# A nanobody against a Streptomyces DUF7848 protein

The starting design is a 116-residue nanobody that meets its target, a DUF7848 domain-containing protein from Streptomyces, through all three CDR loops and part of its framework. Every complex described here is a model, and every binding outcome is a prediction drawn from such models rather than a measurement.

Target: MSVRSRMQFVHWSLSIDPDDGTPAYEAACTTCDATSGPSADKRTPELWCLRHAGRTGHTGFRATITTLFRAAPLEGPRPP

Starting nanobody: QVQLVESGGGLVQPRGSLRLSCAASGFKSSIRVVSWYRQAPGKEREMVSTIFVGDGPTNYSDSVKGRFTISRDNAKNTVYLHMNSLKPEDTAVYYCNAIYKGKNPWGQGTQVTVSS

Predicted structure:
């Protein structure tokens, strides 16, 4: 049993948030700042880009993927 | 089953204001993202505003920046779109959409009409 260790208390794990970590996929036109809006399906913003280019002739897009991480301490007994 | 229900649309004069509501029910965990879209007759649906739930960022299309505000009431599980300085070009059906557990549920839409 560890008597006391500062290394144990600074040890952390990092994971995708199990409740809220669903990636959000979005594309924005770099010419006019129109956006597909966020989607859970990565193909939705891709199709939006193709349609936007067909309507407008704008061809540059910024793709964004957003998720959430959750940090948790690597185990350590806590007094009640 | 998860459901989003929009309300608050109506007929309003130019420079008027409306508040749209997107009430969420049937969700067993947090909604990841809520967005408002709009679609005018003969036009494609376009994103208006987005809020990342919790303390996440908000975003707005350029056409509504400074005029519209998106907000959330956690106690009521409801997202609002506060629309100010309304213009005839804001006339559209407004839809809310969410990201929840890898899915994108949509609401039924609420009509906003800004008369000249």

Numbering is sequential along each chain and follows no antibody scheme. Replacements are always in the binder.

In CDR1, Arg32 hydrogen-bonds to the backbone of target Asp20, Thr22 and Thr66. Binder Val33, Thr50 and Ile99 gather around target Pro38, Asn104 of CDR3 bonds to target Ser39 and Ala40, and framework Glu44 pairs with target Arg55. Each mutant is built on the best design so far, called the reference, and compared with it.

## CDR1 and the aspartate loop

Introducing Ser30Arg, Ser35Met and Gly102Thr is predicted to leave binding about unchanged. Where serines made only glancing contact, Arg30 forms salt bridges with target Asp19 and Asp20, and Met35 rests on target Pro38. Exposed salt bridges often repay little more than the cost of shedding water, which may apply here. The reference stays.

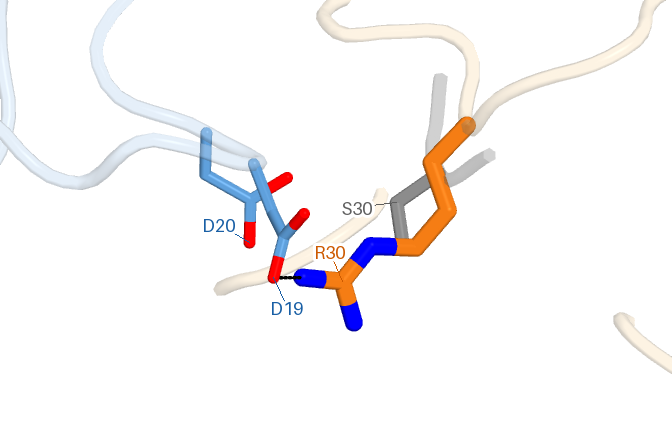
Ser30Arg beside target Asp19 and Asp20, with old side chains in gray, new ones in orange and target residues in blue. Only one of the repeated predictions is pictured each time, with dashes for its possible hydrogen bonds; the text goes by what most predictions agree on, which may be fewer bonds.

The next mutant carries Ser30Ile, Arg32Gly, Phe52Leu and Ile99Arg; modelled binding drops sharply. No reliable pose emerges, so explanations rest on the old contacts. Glycine cannot supply Arg32's side-chain bonds, and Arg99 brings charge to a largely nonpolar patch around target Ala24 and Pro38.

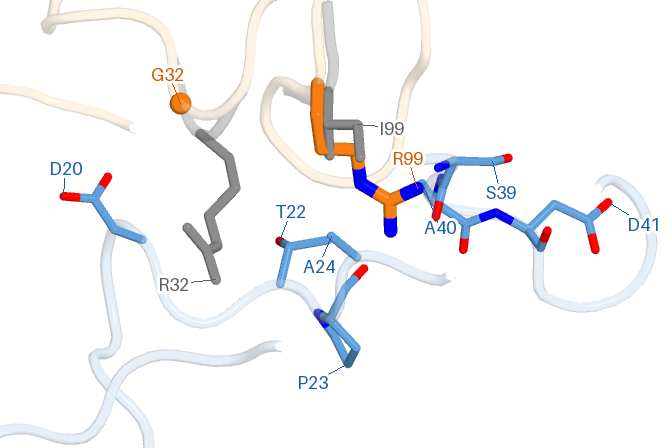
Ile99Arg and Arg32Gly overlaid on the reference pose, near target Asp20, Thr22, Ala24 and Ala40.

The predicted interaction of the Ser30Gly, Arg32Asn and Asn104Thr mutant is far weaker than the reference's. Its placement is uncertain. Two hydrogen-bonding side chains, at 32 and 104, change together, so neither can be blamed alone.

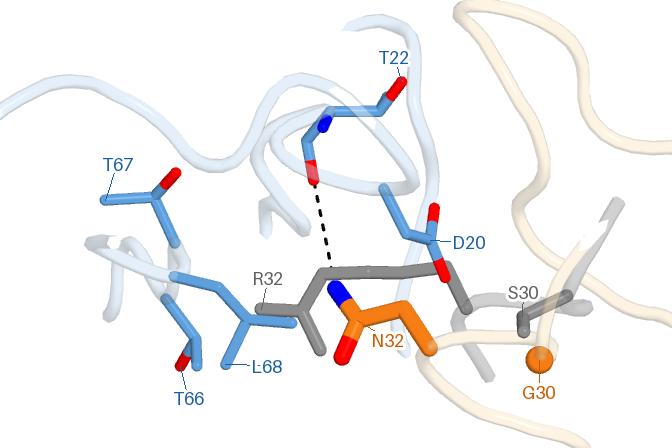
Arg32Asn and Ser30Gly near target Asp20, Thr22 and Thr66.

With Arg32Asp, Val33Ile and Asn104Trp in place, the binder is expected to underperform badly. It finds no settled position. Asp32 may be repelled by the target's aspartate loop, while tryptophan may be too large for Asn104's place beside target Ser39.

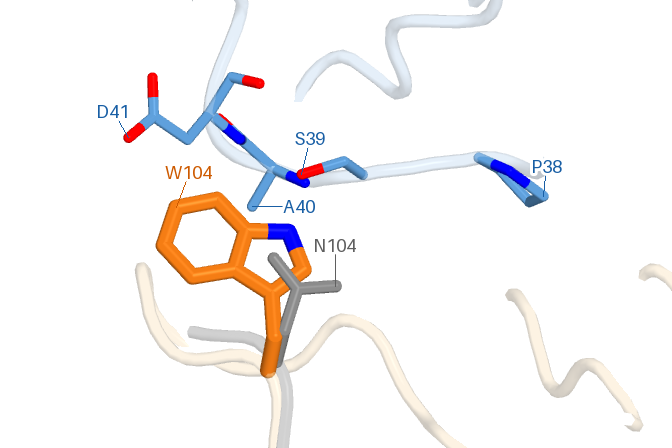
Asn104Trp overlaid on the reference pose, beside target Ser39 and Ala40.

The prediction for Ser30Tyr, Asn59Phe, Gly102Gln and Lys103Arg is much worse binding. All four original residues merely graze the target, and the mutant cannot be placed reliably. Added bulk at the rim is a possible cause, but the contacts do not establish it.

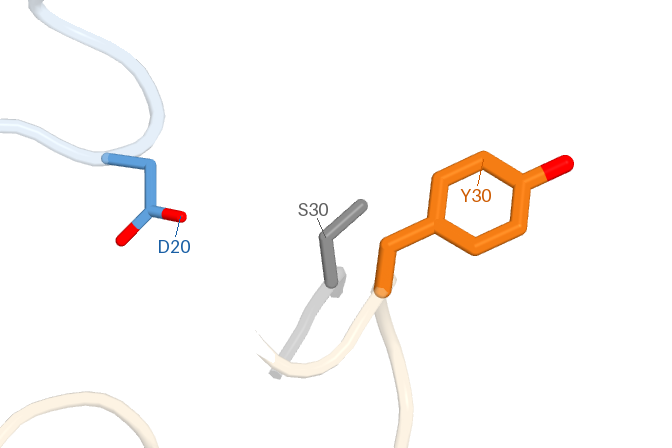
Ser30Tyr beside target Asp20.

## The surface around target Pro38

The binder with Thr50Val, Ile99Tyr and Gly102His falls far below the reference in predicted binding. No convincing complex forms. Ile99 lay against target Ala24 and Pro38 through Ala40, and rings at 99 and 102 may crowd that surface.

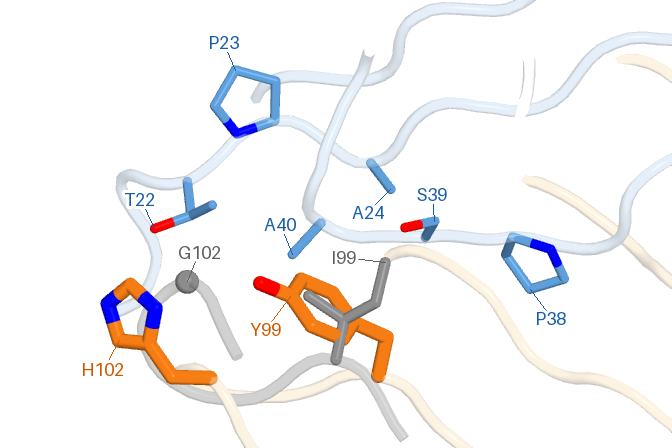
Ile99Tyr and Gly102His near target Thr22, Ala24, Pro38 and Ala40.

Introducing Ser35Thr, Thr50Val, Asn59Gly and Asn104Ser is predicted to lower binding. Thr35 and Val50 both lie against target Pro38, but Gly59 gives up a faint contact with target Glu26. Ser104 keeps the bond to the target Ala40 backbone and loses the one to Ser39. These losses may contribute, though none is tested alone.

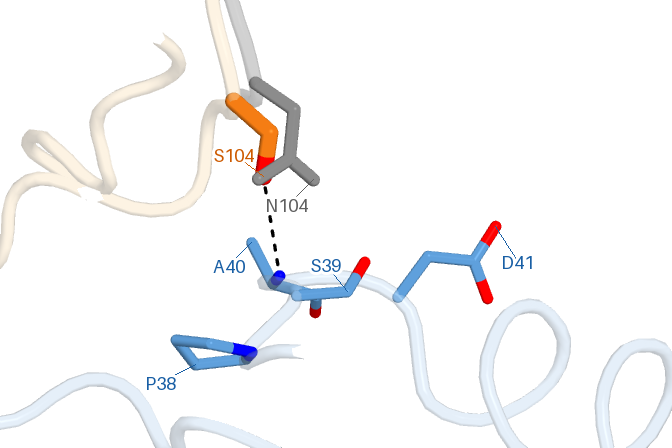
Asn104Ser beside target Ser39 and Ala40.

Another mutant combines Val33Trp, Tyr100Trp and Lys101Arg; binding rises in the model. Val33 reached only target Pro38, whereas Trp33 spans Ala24, Pro38 and Thr66. A broad aromatic face suits a proline ring and nearby methyl groups, making this the likeliest contributor, since Trp100 makes no lasting contact and Arg101 only brushes target Thr22. Binder Phe52 now reaches target Leu68. Arg32 trades its bond to target Thr66 for a salt bridge with Asp17, close to the like-charged Arg70. This mutant becomes the reference.

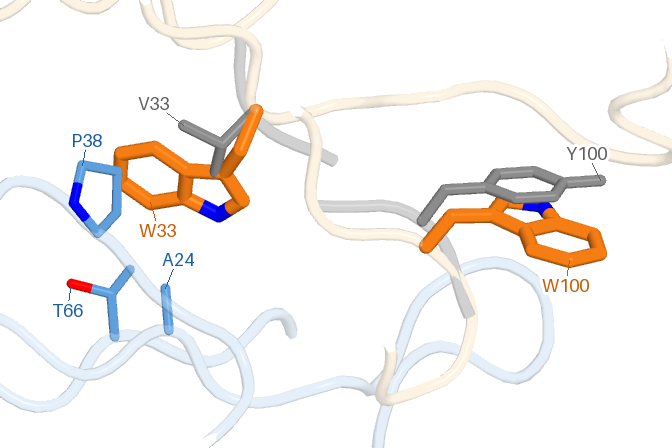
Val33Trp and Tyr100Trp, with target Ala24, Pro38 and Thr66.

## Where CDR1 and CDR3 meet the target loops

The modelled interaction of the Arg32Asn, Ile99Val and Asn104Ser mutant gains strength over the reference. Asn32 gives up the salt bridge but escapes target Arg70, and bonds to both the backbone and side chain of target Asp20. Val99 still covers target Pro38 through Ala40, Ser104 holds the Ala40 backbone, and binder Arg101 gains a bond to the target Asp19 backbone. Asn32 and Ser104 each appeared in a weaker mutant, so their value may depend on neighbours such as Trp33. All three replacements are carried forward.

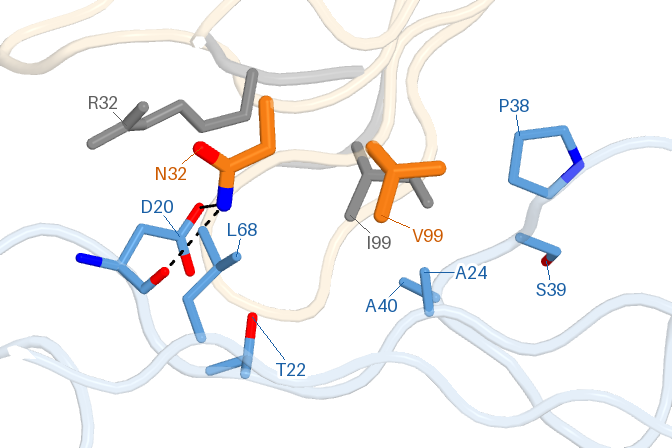
Ile99Val and Arg32Asn near target Asp20, Pro38, Ala40 and Leu68.

With Trp33Val, Val34Thr, Val53Lys and Ser104Thr in place, the binder is predicted to underperform by a wide margin. Its pose is unresolved. Positions 34 and 53 had no stable contacts, so suspicion falls on the loss of tryptophan's broad face and the added methyl group at 104.

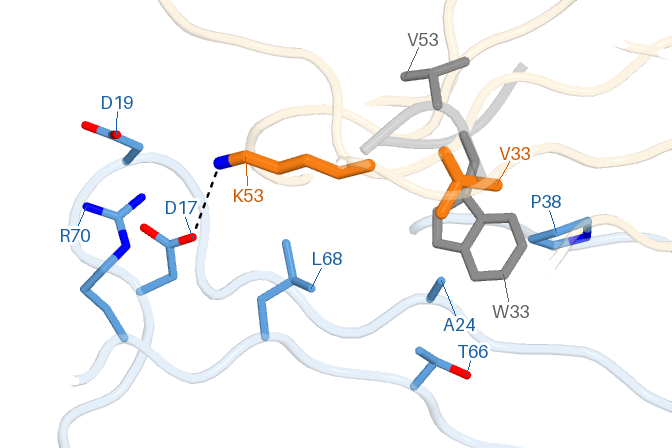
Trp33Val and Val53Lys, with target Ala24, Pro38, Thr66 and Arg70.

For Ser29Thr, Asn32Ser and Val99His, the forecast is much weaker binding. The model offers no dependable arrangement. Serine may be too short to reproduce Asn32's bonds to target Asp20, and histidine is larger and more polar than the valine against target Pro38.

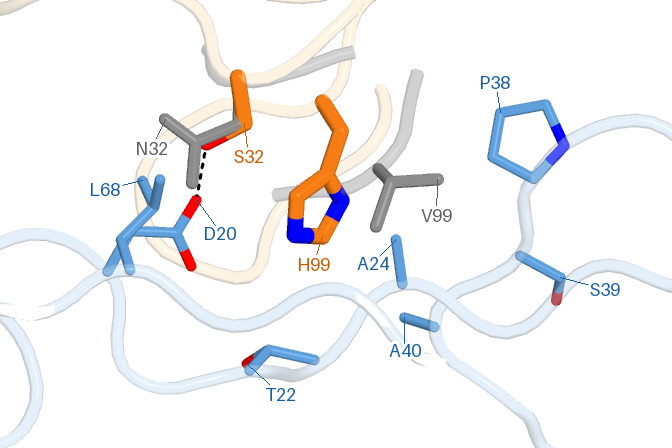
Val99His and Asn32Ser near target Asp20, Pro38 and Ala40.

The binder with Trp33Phe, Thr50Gly and Gly102Phe trails the reference greatly in computed binding. It has no clear docking position. Two side chains on target Pro38 shrink at once, and a ring at 102 may disturb the backbone hydrogen bond that Gly102 now makes to target Thr22.

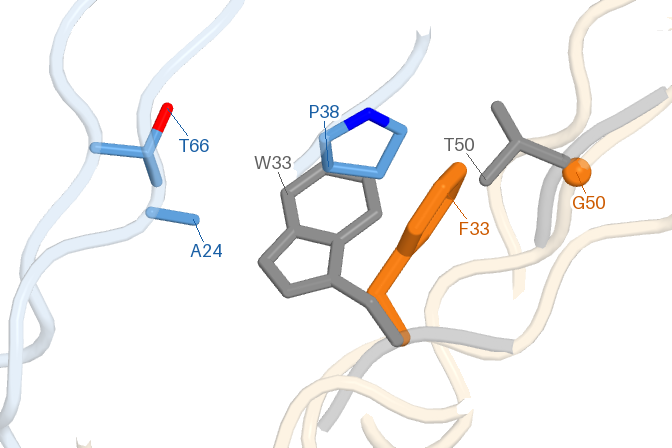
Trp33Phe and Thr50Gly overlaid on the reference pose, near target Ala24, Pro38 and Thr66.

Introducing Trp33Phe, Ser35Leu and Val99Thr is expected to lower binding steeply. Again the pose is uncertain. Thr99 keeps valine's shape but puts a hydroxyl in a packing position. Every mutant that replaces Trp33 fares poorly, which suggests the larger ring matters, although other replacements always accompany its loss.

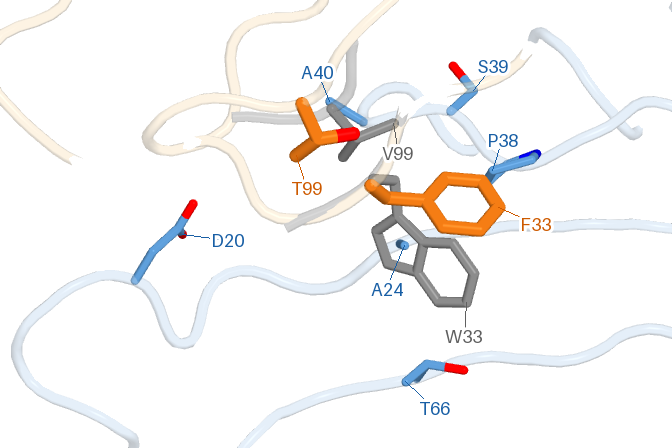
Trp33Phe and Val99Thr overlaid on the reference pose, near target Ala24, Pro38 and Ala40.

A further mutant carries Ser29Tyr, Ser30Thr and Asn32Ala; modelled binding drops heavily. Ala32 loses both kinds of hydrogen bond to target Asp20, while Tyr29 and Thr30 make no lasting contact. Binder Ile31 takes over from Arg101 in packing against that aspartate, apparently a poor substitute for polar partners.

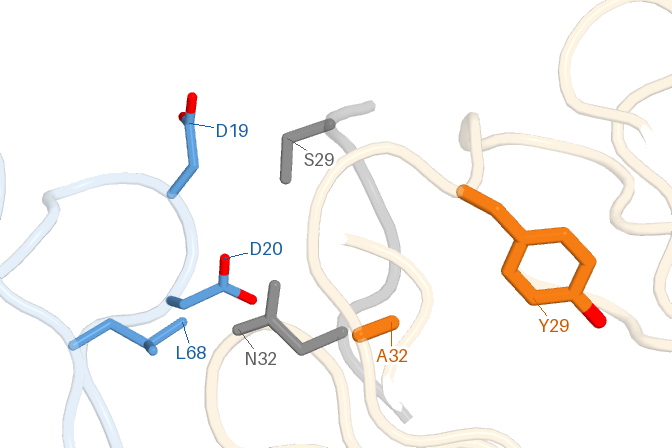
Asn32Ala and Ser29Tyr near target Asp19, Asp20 and Leu68.

## The rim of the interface

The computed interaction of the Arg101Lys, Gly102Val and Ser104Leu mutant loses much of the reference's strength. No trustworthy pose results. All three positions bonded to the target, at Asp19 and Asp20, Thr22 and Ala40 respectively. Lysine offers fewer hydrogen-bond donors than arginine, leucine's side chain offers none, and valine restricts the backbone.

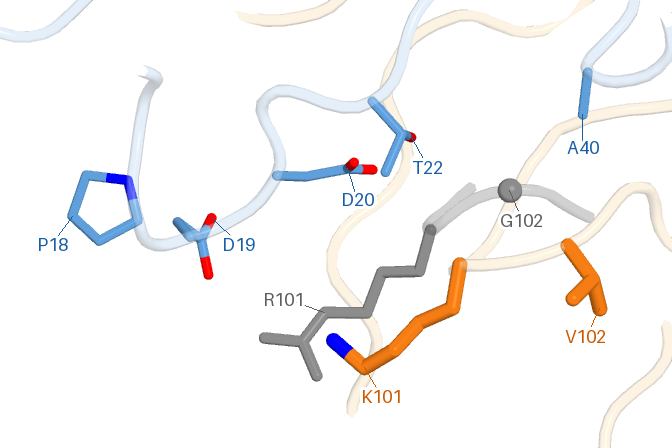
Arg101Lys and Gly102Val overlaid on the reference pose, near target Asp19, Asp20 and Thr22.

With Lys28Thr, Val53Lys, Pro57Thr and Lys103Thr in place, the binder is predicted to outperform the reference. Only position 103 touches the target, skimming Ala40 before and after, so direct contacts do not explain the gain. CDR1 appears to resettle: Ser29 bonds to the target Asp19 backbone, and Asn32 exchanges its hold on the Asp20 side chain for packing on target Leu68, while keeping its backbone bond. This mutant becomes the reference.

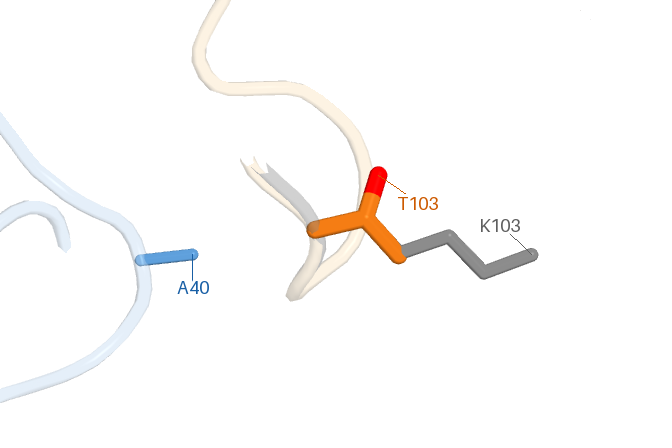
Lys103Thr beside target Ala40.

The outlook for Ser29Ala, Phe52Leu and Gly102Ile is far worse predicted binding. The complex cannot be placed with confidence. Ala29 lacks the hydroxyl that can bond to target Asp19, Leu52 offers target Leu68 less surface, and Ile102 may distort the backbone that meets target Thr22.

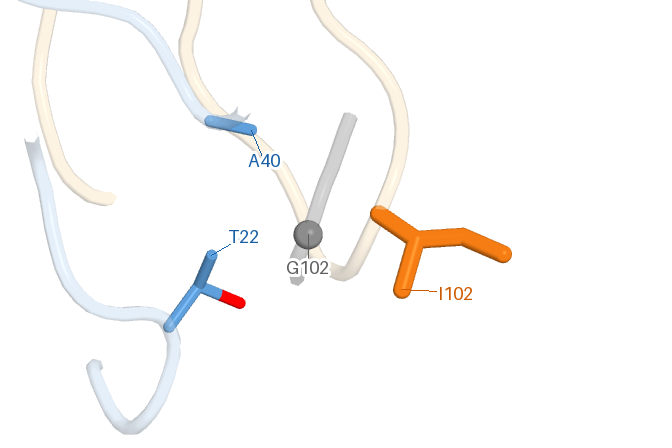
Gly102Ile beside target Thr22 and Ala40.

## What the target asks of a binder

The best design carries Lys28Thr, Arg32Asn, Val33Trp, Val53Lys, Pro57Thr, Ile99Val, Tyr100Trp, Lys101Arg, Lys103Thr and Asn104Ser. Its predicted binding is far better than the starting design's, with moderate confidence in the modelled interface.

Final nanobody: QVQLVESGGGLVQPRGSLRLSCAASGFTSSINWVSWYRQAPGKEREMVSTIFKGDGTTNYSDSVKGRFTISRDNAKNTVYLHMNSLKPEDTAVYYCNAVWRGTSPWGQGTQVTVSS

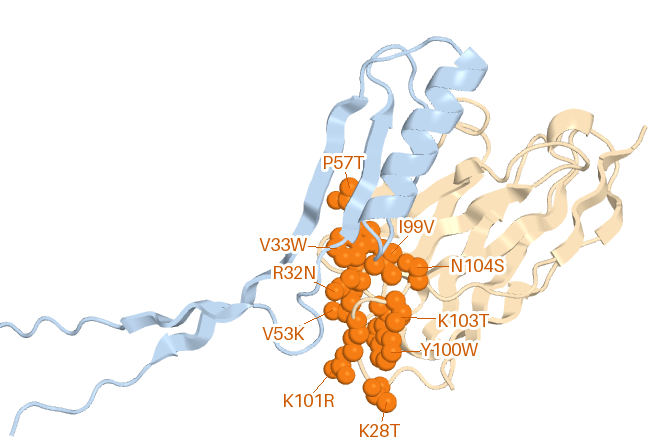
The whole final complex, with the target in pale blue, the binder in pale orange and side chains that differ from the start as orange spheres.

Because replacements come in groups, preferences at single positions remain inferences. The predictions favor a packed centre on target Pro38, with a broad tryptophan at binder position 33, a compact aliphatic residue at 99 and threonine at 50, flanked by Phe52 on target Leu68.

Around that centre they favor hydrogen bonds to the target's loop backbone: binder Ser29 and Arg101 to Asp19, Asn32 to Asp20, Tyr37 to Ser36, and Ser104 to Ala40. The backbone of binder Gly102 also bonds to target Thr22. Framework Glu44 and Lys65 add salt bridges to target Arg55 and Asp33, though neither is varied.

The predictions disfavor shrinking Trp33, placing polar or aromatic residues at 99, making 32 tiny or acidic, and adding bulk at 104. Threonine at 102 is tolerated in the starting design, but larger or more hydrophobic residues there appear only in much weaker mutants. Extra salt bridges from position 30 to the aspartate loop bring no evident predicted gain.